Substitutions in a minibinder against a DUF4326 domain-containing protein

The target is a DUF4326 domain-containing protein.

Target sequence: MPKVLNKKHDTIPLGEAVYIGRPTVYGNPFIIGQHGDRDEVIRKYAEYLIQNPDLMKQVRSELRGKDLVCWCAPEPCHGDVLLYYANFEEY

Starting binder sequence: NKLIYKGISPEGMKEIKKAMKNNELKFIFAMISKKDAKEVIKDAKKYGFKYVGFEEDIEYGLYIDTYESKKLMVMIEYDKKDKEWWAIVQKA

Co-folded model of the target and the binder:
């Protein structure tokens, strides 16, 4: 089952993984403290992703079924948004 | 295959250098030494990777240099909090 993993603290993933932190295209452009608290920057990231259909297509095609590696876990982060859209089937 | 190296090892650096030399799609997440980080930079120039730029991730305390070929993104991250160097190799 795909998860968001902390690069330093989590066990080695059994499947494929992708780093989703800055400066990758998947990085959250909204910074806690500058653009809101944690919940607000996650909401902004979700809206940003929805408003970016080419990126959303890339998320669904490239991240599906893969563990997402970042610095943020286990805290809630943009990785949770990516995980949802990458693994959610649309119909 | 995915390769994660949570400690500094010759095997991690060997896999990074192989991927860069061959422009081979790989996912590598490796803790590296400062000396190894300099070697990655040297290899990036040697194998024709373009320097993308330097970024500071203030939220996580990172200094990040990024290099790209047509197929690969190579990120060299310095974690200021834990004073650790990391190399990340993945699809560009």
């Amino acid at each position: 089952m795909p998860k968001v993993l902390n690069k330093k603290h989590d066990t080695i993933p059994l499947g494929e993984a992708v780093y989703i932190g800055r400066p990758t295209v998947y990085g959250n452009p909204f910074i806690i403290g500058q653009h809101g608290d944690r919940d607000e920057v996650i909401r902004k990231y979700a809206e940003y992703l929805i408003q970016n259909p080419d990126l959303m297509k890339q998320v669904r095609s490239e991240l599906r079924g893969k563990d997402l590696v970042c610095w943020c876990a286990p805290e809630p982060c943009h990785g949770d948004v990516l995980l949802y859209y990458a693994n959610f089937e649309e119909y | 295959n995915k390769l994660i190296y949570k400690g500094i090892s010759p095997e991690g650096m060997k896999e990074i250098k192989k991927a860069m030399k061959n422009n081979e799609l790989k996912f590598i997440f490796a803790m590296i030494s400062k000396k190894d980080a300099k070697e990655v930079i040297k290899d990036a120039k040697k194998y024709g990777f373009k320097y993308v730029g330097f970024e500071e991730d203030i939220e996580y305390g990172l200094y990040i240099d990024t290099y790209e070929s047509k197929k690969l993104m190579v990120m060299i991250e310095y974690d200021k909090k834990d004073k650790e160097w990391w190399a990340i190799v993945q699809k560009a």

All structures and binding changes described here are a computational model's predictions, not measurements.

Does changing the binder's phenylalanine 27 to arginine damage the interface? Yes, binding is predicted to suffer. Phe27 sits in a loop and rests against the target's Ala17 and Val18, whereas the arginine variant cannot be placed reliably on the target. A long, charged side chain is probably a poor match for these small nonpolar residues.

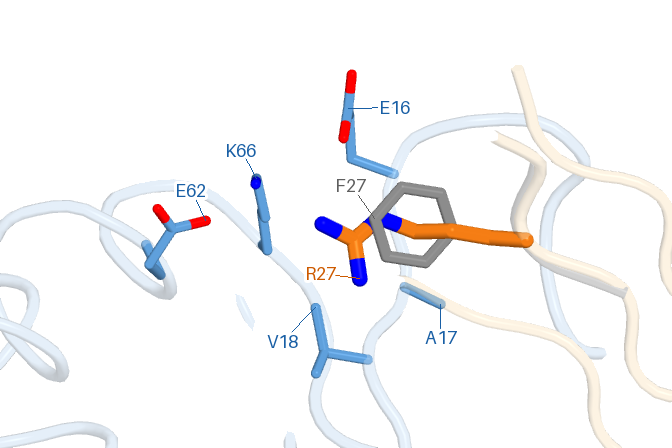
Binder phenylalanine 27 to arginine near target Ala17 and Val18, with the old side chain gray, the new one orange and target residues blue. Here and below, any dashes link polar atoms that lie close in one sampled model; the text follows the consensus of the predictions, so the two can differ.

What is the expected affinity change for the variant with glutamate 59 to isoleucine and tryptophan 86 to lysine? A large decrease. The binder's loop residue Glu59 forms a salt bridge with target Arg22 and touches Ile32, while its strand residue Trp86 lies against target Lys7 and Lys8. The variant has no dependable bound model. Removing a charge pair and putting lysine beside lysines could both contribute.

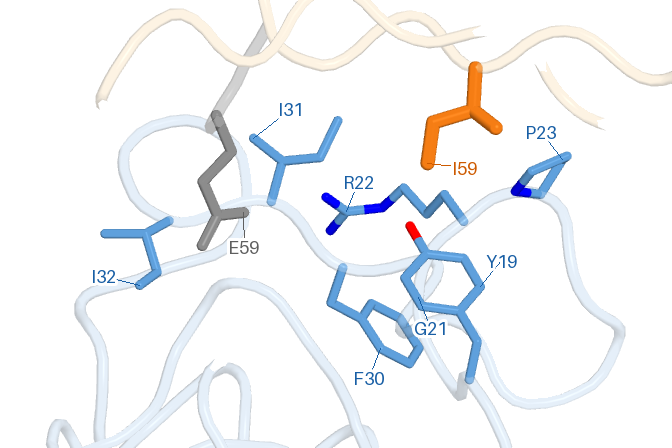
Binder glutamate 59 to isoleucine near target Arg22 and Ile32, with the variant laid onto the earlier design's pose.

Where does the variant with lysine 2 to alanine and glutamate 59 to leucine land relative to the parent sequence, the best design so far? Far below it in predicted binding. Binder Lys2, in a loop, only grazes target Leu14, and the variant's placement is uncertain. Leucine cannot replace Glu59's charge opposite target Arg22, which makes position 59 the likelier cause, although it is not changed alone.

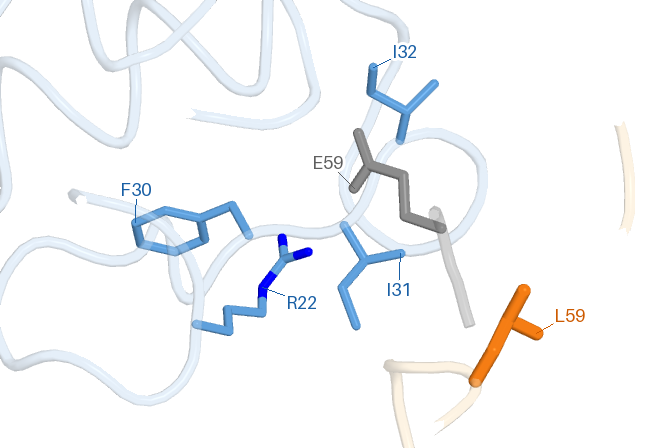
Binder glutamate 59 to leucine near target Arg22 and Ile32, with the variant overlaid on the earlier design's pose.

Could glutamate 77 to isoleucine, together with glutamine 90 to isoleucine, boost affinity? No, the pair is predicted to reduce it. On the binder's fourth strand, Glu77 pairs with target Lys7 and hydrogen bonds to Tyr19 and Trp71. On its fifth, Gln90 touches target Tyr19 and hydrogen bonds to that residue's backbone. Isoleucine side chains can make none of these polar links, but without a reliable bound structure it is unclear which loss matters.

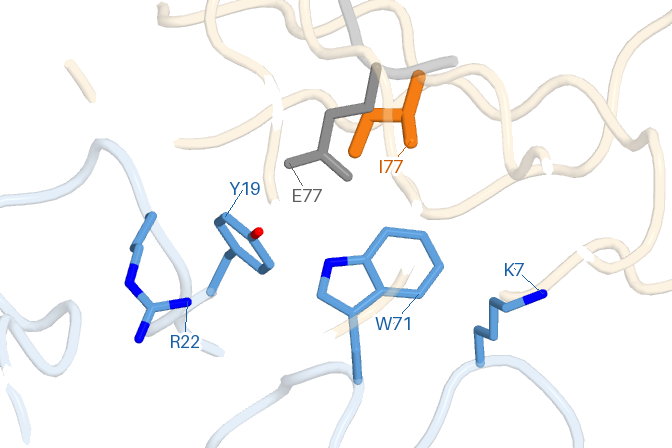
Binder glutamate 77 to isoleucine beside target Lys7, Tyr19 and Trp71.

Do phenylalanine 27 to histidine and glutamate 84 to leucine harm the interface? No, predicted binding holds about level, and the parent sequence stays. His27 trades nonpolar contact with target Ala17 and Val18 for contact with Glu16 and a hydrogen bond to the Ala17 backbone. Leu84, on the binder's fifth strand, gives up a salt bridge to target Lys8 and finds no lasting partner. The gains and losses may roughly cancel.

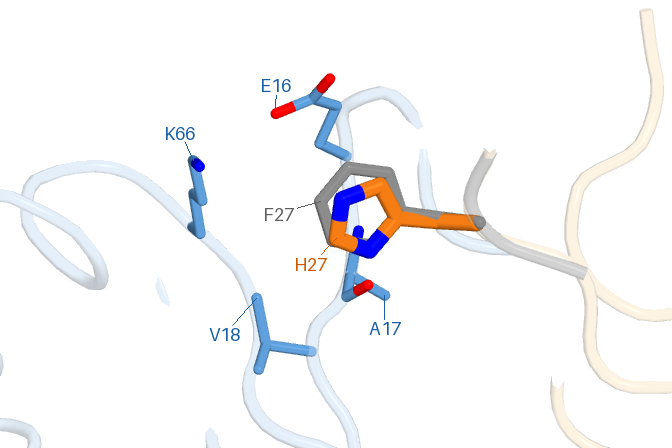
Binder phenylalanine 27 to histidine beside target Glu16, Ala17 and Val18.

What affinity change is expected from phenylalanine 29 to methionine? An increase, and the substitution is carried forward. On the binder's first strand, Met29 keeps the ring's contacts with target Tyr19 and Val69 and also reaches Lys7. A flexible nonpolar chain may fit this surface better than a rigid ring. Elsewhere, binder Lys6 now leans on target Asp10 instead of hydrogen bonding to its backbone.

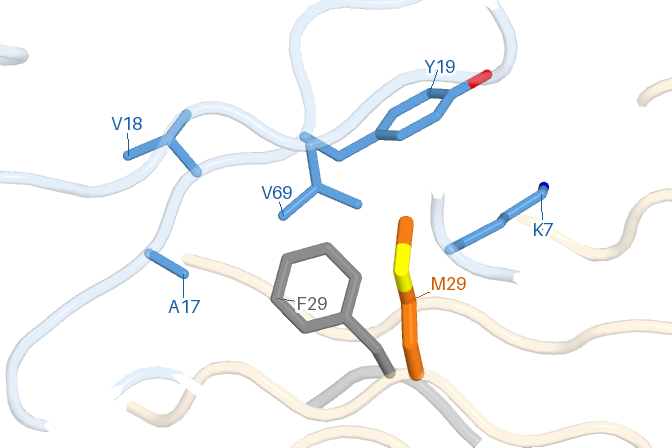
Binder phenylalanine 29 to methionine among target Lys7, Tyr19 and Val69.

Where does the tyrosine 60 to histidine variant stand against the parent sequence? Below it in modelled binding. The binder's loop residue Tyr60 covers target Trp71 and Cys72, but the smaller histidine reaches only Trp71. Binder Asp57 and Glu59 also lose their salt bridges to target Arg22, suggesting that the larger ring helps hold the neighboring acids in position.

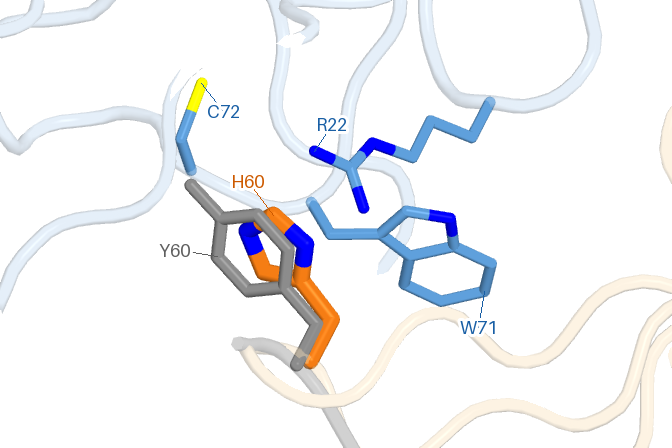
Binder tyrosine 60 to histidine near target Arg22, Trp71 and Cys72.

Could aspartate 57 to glycine and tyrosine 60 to valine strengthen binding? No, they are predicted to weaken it greatly. Glycine removes the second-strand side chain that touches and pairs with target Arg22, and valine replaces the ring lying against target Trp71 and Cys72. No trustworthy bound arrangement emerges. Lost charge, reduced packing and a looser backbone are all plausible causes.

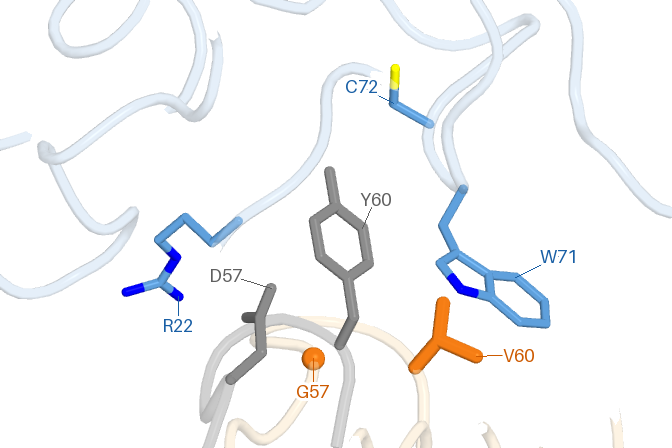
Binder tyrosine 60 to valine and aspartate 57 to glycine near target Arg22, Trp71 and Cys72.

Would glutamate 84 to glutamine and lysine 91 to tyrosine damage the interface? Yes, computed binding suffers. Both sit on the binder's fifth strand. Glu84 only brushes target Lys8 in this model of the parent sequence, and Gln84 has no consistent contact. Tyr91 still touches target Glu62 but cannot keep lysine's salt bridge to it, which may be the costlier of the two changes.

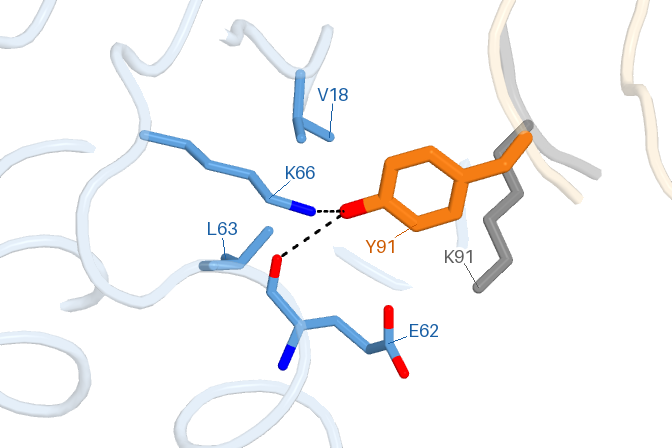
Binder lysine 91 to tyrosine near target Glu62, Leu63 and Lys66.

What is the expected affinity change for aspartate 57 to glutamate? A decrease. Binder Glu57 keeps the salt bridge to target Arg22 but loses aspartate's packing against it, and binder Glu59 switches from Arg22 to target Arg38. Although binder Glu55 gains contact with Arg22, one extra methylene seems enough to upset the arrangement of acids around this arginine.

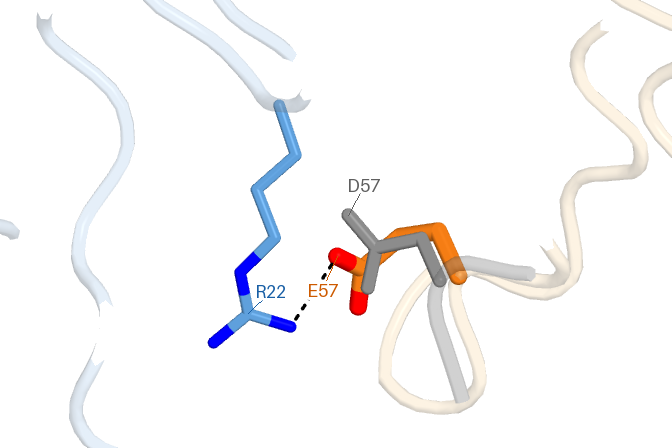
Binder aspartate 57 to glutamate beside target Arg22.

Where does the variant with lysine 6 to aspartate and glutamate 77 to leucine land? Above the parent sequence in predicted binding, and both substitutions are kept. Here the binder's loop residue Lys6 contacts target Lys8, His9 and Asp10, bonding to the His9 backbone and pairing with Asp10, whereas Asp6 merely skims target Lys7. Leu77 exchanges glutamate's polar links to target Lys7, Tyr19 and Trp71 for packing against Trp71, and binder Lys2 gains contact with target Ile12. Nonpolar contact may outweigh the lost polar links, but neither substitution is isolated.

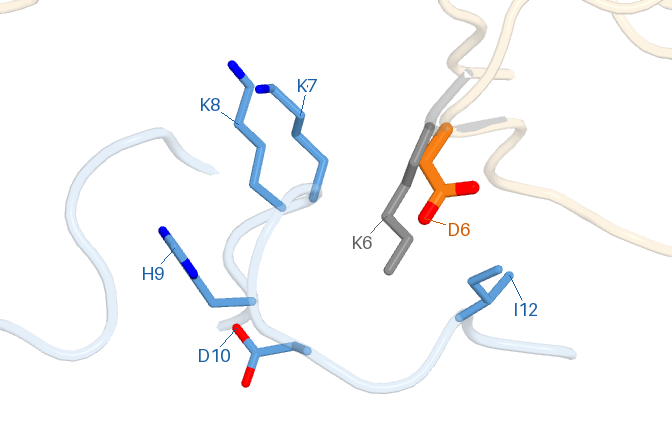
Binder lysine 6 to aspartate near target Lys7, Lys8, His9 and Asp10.

Could glutamate 55 to tyrosine and isoleucine 88 to leucine boost affinity? No, it is expected to stay about level, and neither is adopted. On the binder's second strand, Tyr55 retains contact with target Pro23 and adds Arg22. On its fifth, Leu88 meets target Tyr19 as isoleucine does. Binder Met75 shifts from target Thr24 to Pro23. Both substituted positions appear to tolerate replacements that preserve their packing.

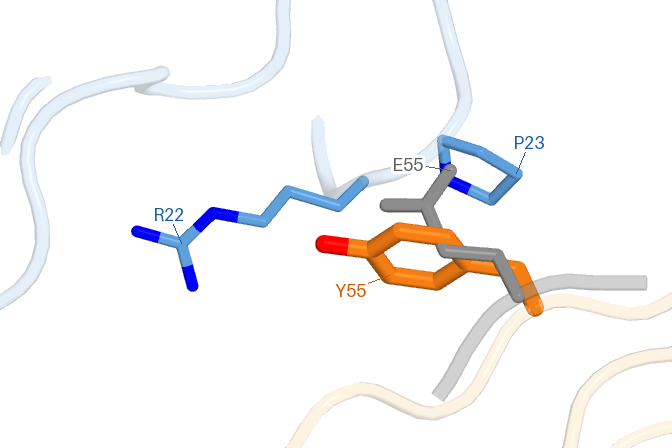
Binder glutamate 55 to tyrosine beside target Arg22 and Pro23.

Do leucine 77 to phenylalanine and glutamate 84 to leucine hurt the interface? No, they are predicted to benefit binding, and both enter the parent sequence. Binder Phe77 keeps contact with target Trp71 and adds Tyr19, plausibly because a broad ring can span the two aromatic residues. Leu84 gives up the salt bridge to target Lys8 without a steady replacement, and binder Lys2 leaves target Ile12. The contacts point toward position 77, though the gain belongs to the pair.

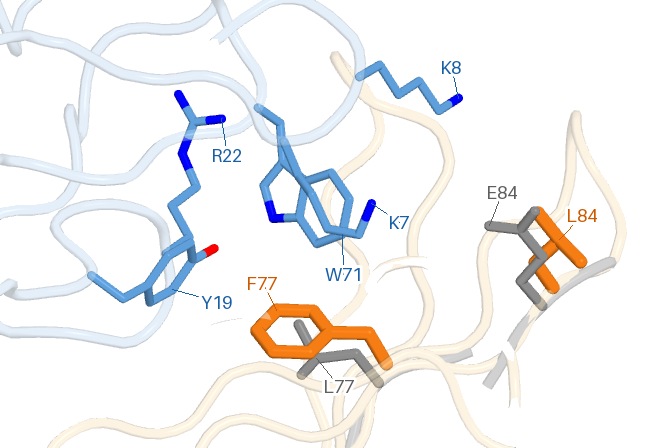
Binder leucine 77 to phenylalanine and glutamate 84 to leucine near target Lys8, Tyr19 and Trp71.

How is affinity expected to change with phenylalanine 27 to tryptophan and glutamate 55 to leucine? It decreases. Binder Phe27 now contacts target Ala17, Val18, Tyr19 and Val69. Tryptophan adds target Gly15 and a hydrogen bond to the Ala17 backbone but loses Val18 and Tyr19. Binder Leu55 keeps target Pro23 and adds Arg22. The bulkier ring may sit less well, or removing an acid near the arginine may carry a cost.

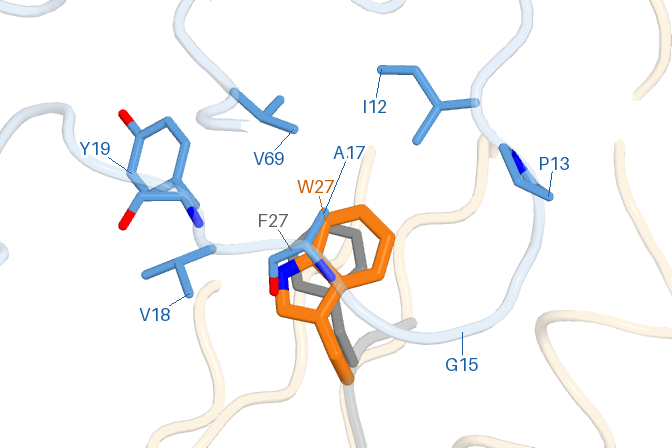
Binder phenylalanine 27 to tryptophan among target Gly15, Ala17, Val18, Tyr19 and Val69.

Where does the variant with leucine 3 to asparagine and methionine 75 to serine stand against the parent sequence? Far below it in computed binding. The binder's loop residue Leu3 lightly brushes target Pro13, Gly15 and Ala17, and Asn3 has no stable contact. Met75, on the fourth strand, lies against target Tyr19 and Thr24, whereas serine scarcely reaches Pro23. The binder shifts, and its Asp57 and Glu59 lose their salt bridges to target Arg22 while its Glu55 gains one. Methionine's bulk may help seat the binder.

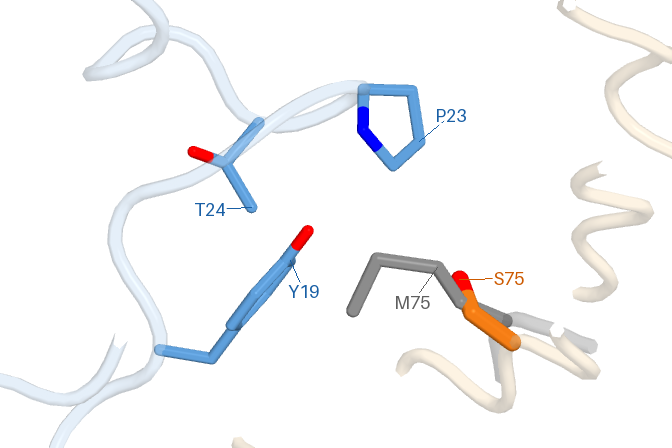
Binder methionine 75 to serine near target Tyr19, Pro23 and Thr24.

Could leucine 3 to tyrosine and isoleucine 32 to valine tighten binding? No, modelled binding stays about the same, so the parent sequence is retained. Binder Tyr3 settles against target Gly15 and Ala17, which leucine only grazes, and hydrogen bonds to target Asp67. Position 32, on the binder's first strand, has no persistent target contact either way. The contacts do not explain the absence of a gain.

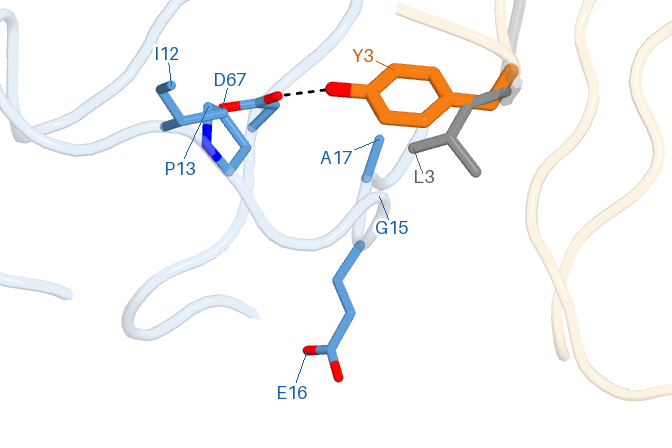
Binder leucine 3 to tyrosine near target Gly15, Ala17 and Asp67.

Would lysine 2 to phenylalanine and isoleucine 4 to tyrosine damage the interface? Yes, binding is expected to suffer. Neither binder loop residue steadily touches the target in the parent sequence. Phe2 gains target Pro13 and Ala17, and Tyr4 just reaches target Thr11, but binder Met75 loses target Thr24. New contact at the edge may disturb more central packing, though the evidence is thin.

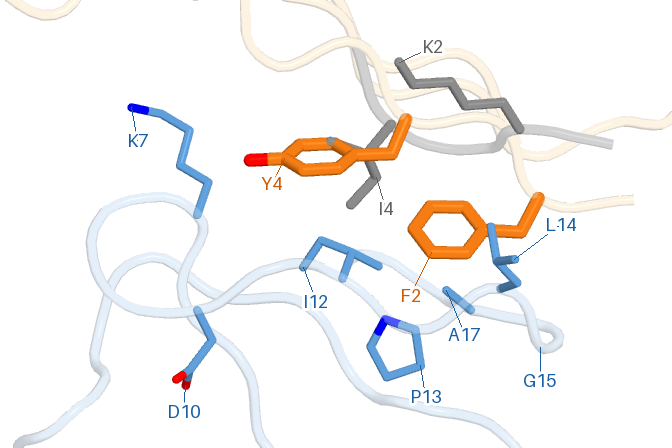
Binder lysine 2 to phenylalanine and isoleucine 4 to tyrosine near target Ile12, Pro13 and Ala17, with the old binder laid onto the new pose.

What is the expected affinity change for lysine 2 to glutamine with glutamine 90 to arginine? A large decrease. Binder Lys2 has no regular partner, while Gln90 rests on target Tyr19 and hydrogen bonds to its backbone. The variant cannot be positioned with confidence. A longer, charged arginine may fail to reproduce that close fit, although an effect from position 2 is not excluded.

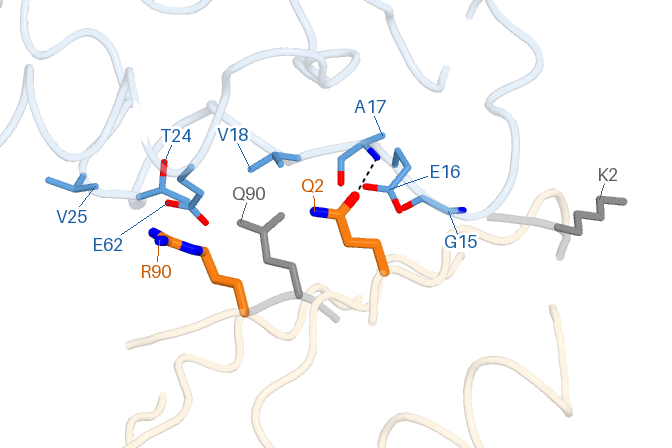
Binder glutamine 90 to arginine and lysine 2 to glutamine, shown with target Ala17, Val18, Thr24 and Glu62.

Which design is best overall? It is the one carrying lysine 6 to aspartate, phenylalanine 29 to methionine, glutamate 77 to phenylalanine and glutamate 84 to leucine. Its predicted binding is far better than that of the starting sequence, and its interface is modelled with confidence.

Final binder sequence: NKLIYDGISPEGMKEIKKAMKNNELKFIMAMISKKDAKEVIKDAKKYGFKYVGFEEDIEYGLYIDTYESKKLMVMIFYDKKDKLWWAIVQKA

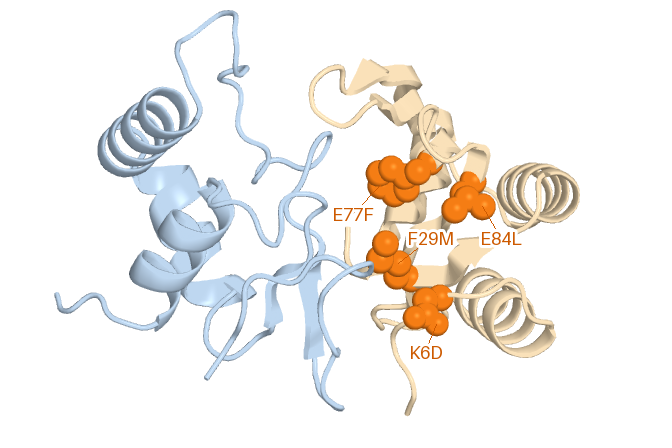
The whole final complex, with the target pale blue, the binder pale orange and side chains that differ from the start as orange spheres.

What does this target want from a binder? The predictions favor nonpolar packing around the target's Tyr19 and Trp71. The binder supplies phenylalanine rings at 27 and 77, flexible methionines at 29 and 75, and tyrosine at 60, supported by Leu62, Trp86 and Ile88. Around that patch, they favor well-placed polar groups: a short aspartate at 57 and a glutamate at 59 for target Arg22, glutamine at 90 for the target's Tyr19 backbone, and lysine at 91 for target Glu62. Binder Asp79 and Asp82 pair with target Lys8, and a further acid at 84 appears dispensable.

The predictions argue against disturbing the acids around target Arg22, shrinking binder residues 60 or 75, replacing its Gln90 or Lys91, or putting arginine or tryptophan at 27, though several of these cautions rest on paired substitutions. Adding aromatic residues near the binder's amino terminus creates contacts but brings no predicted gain.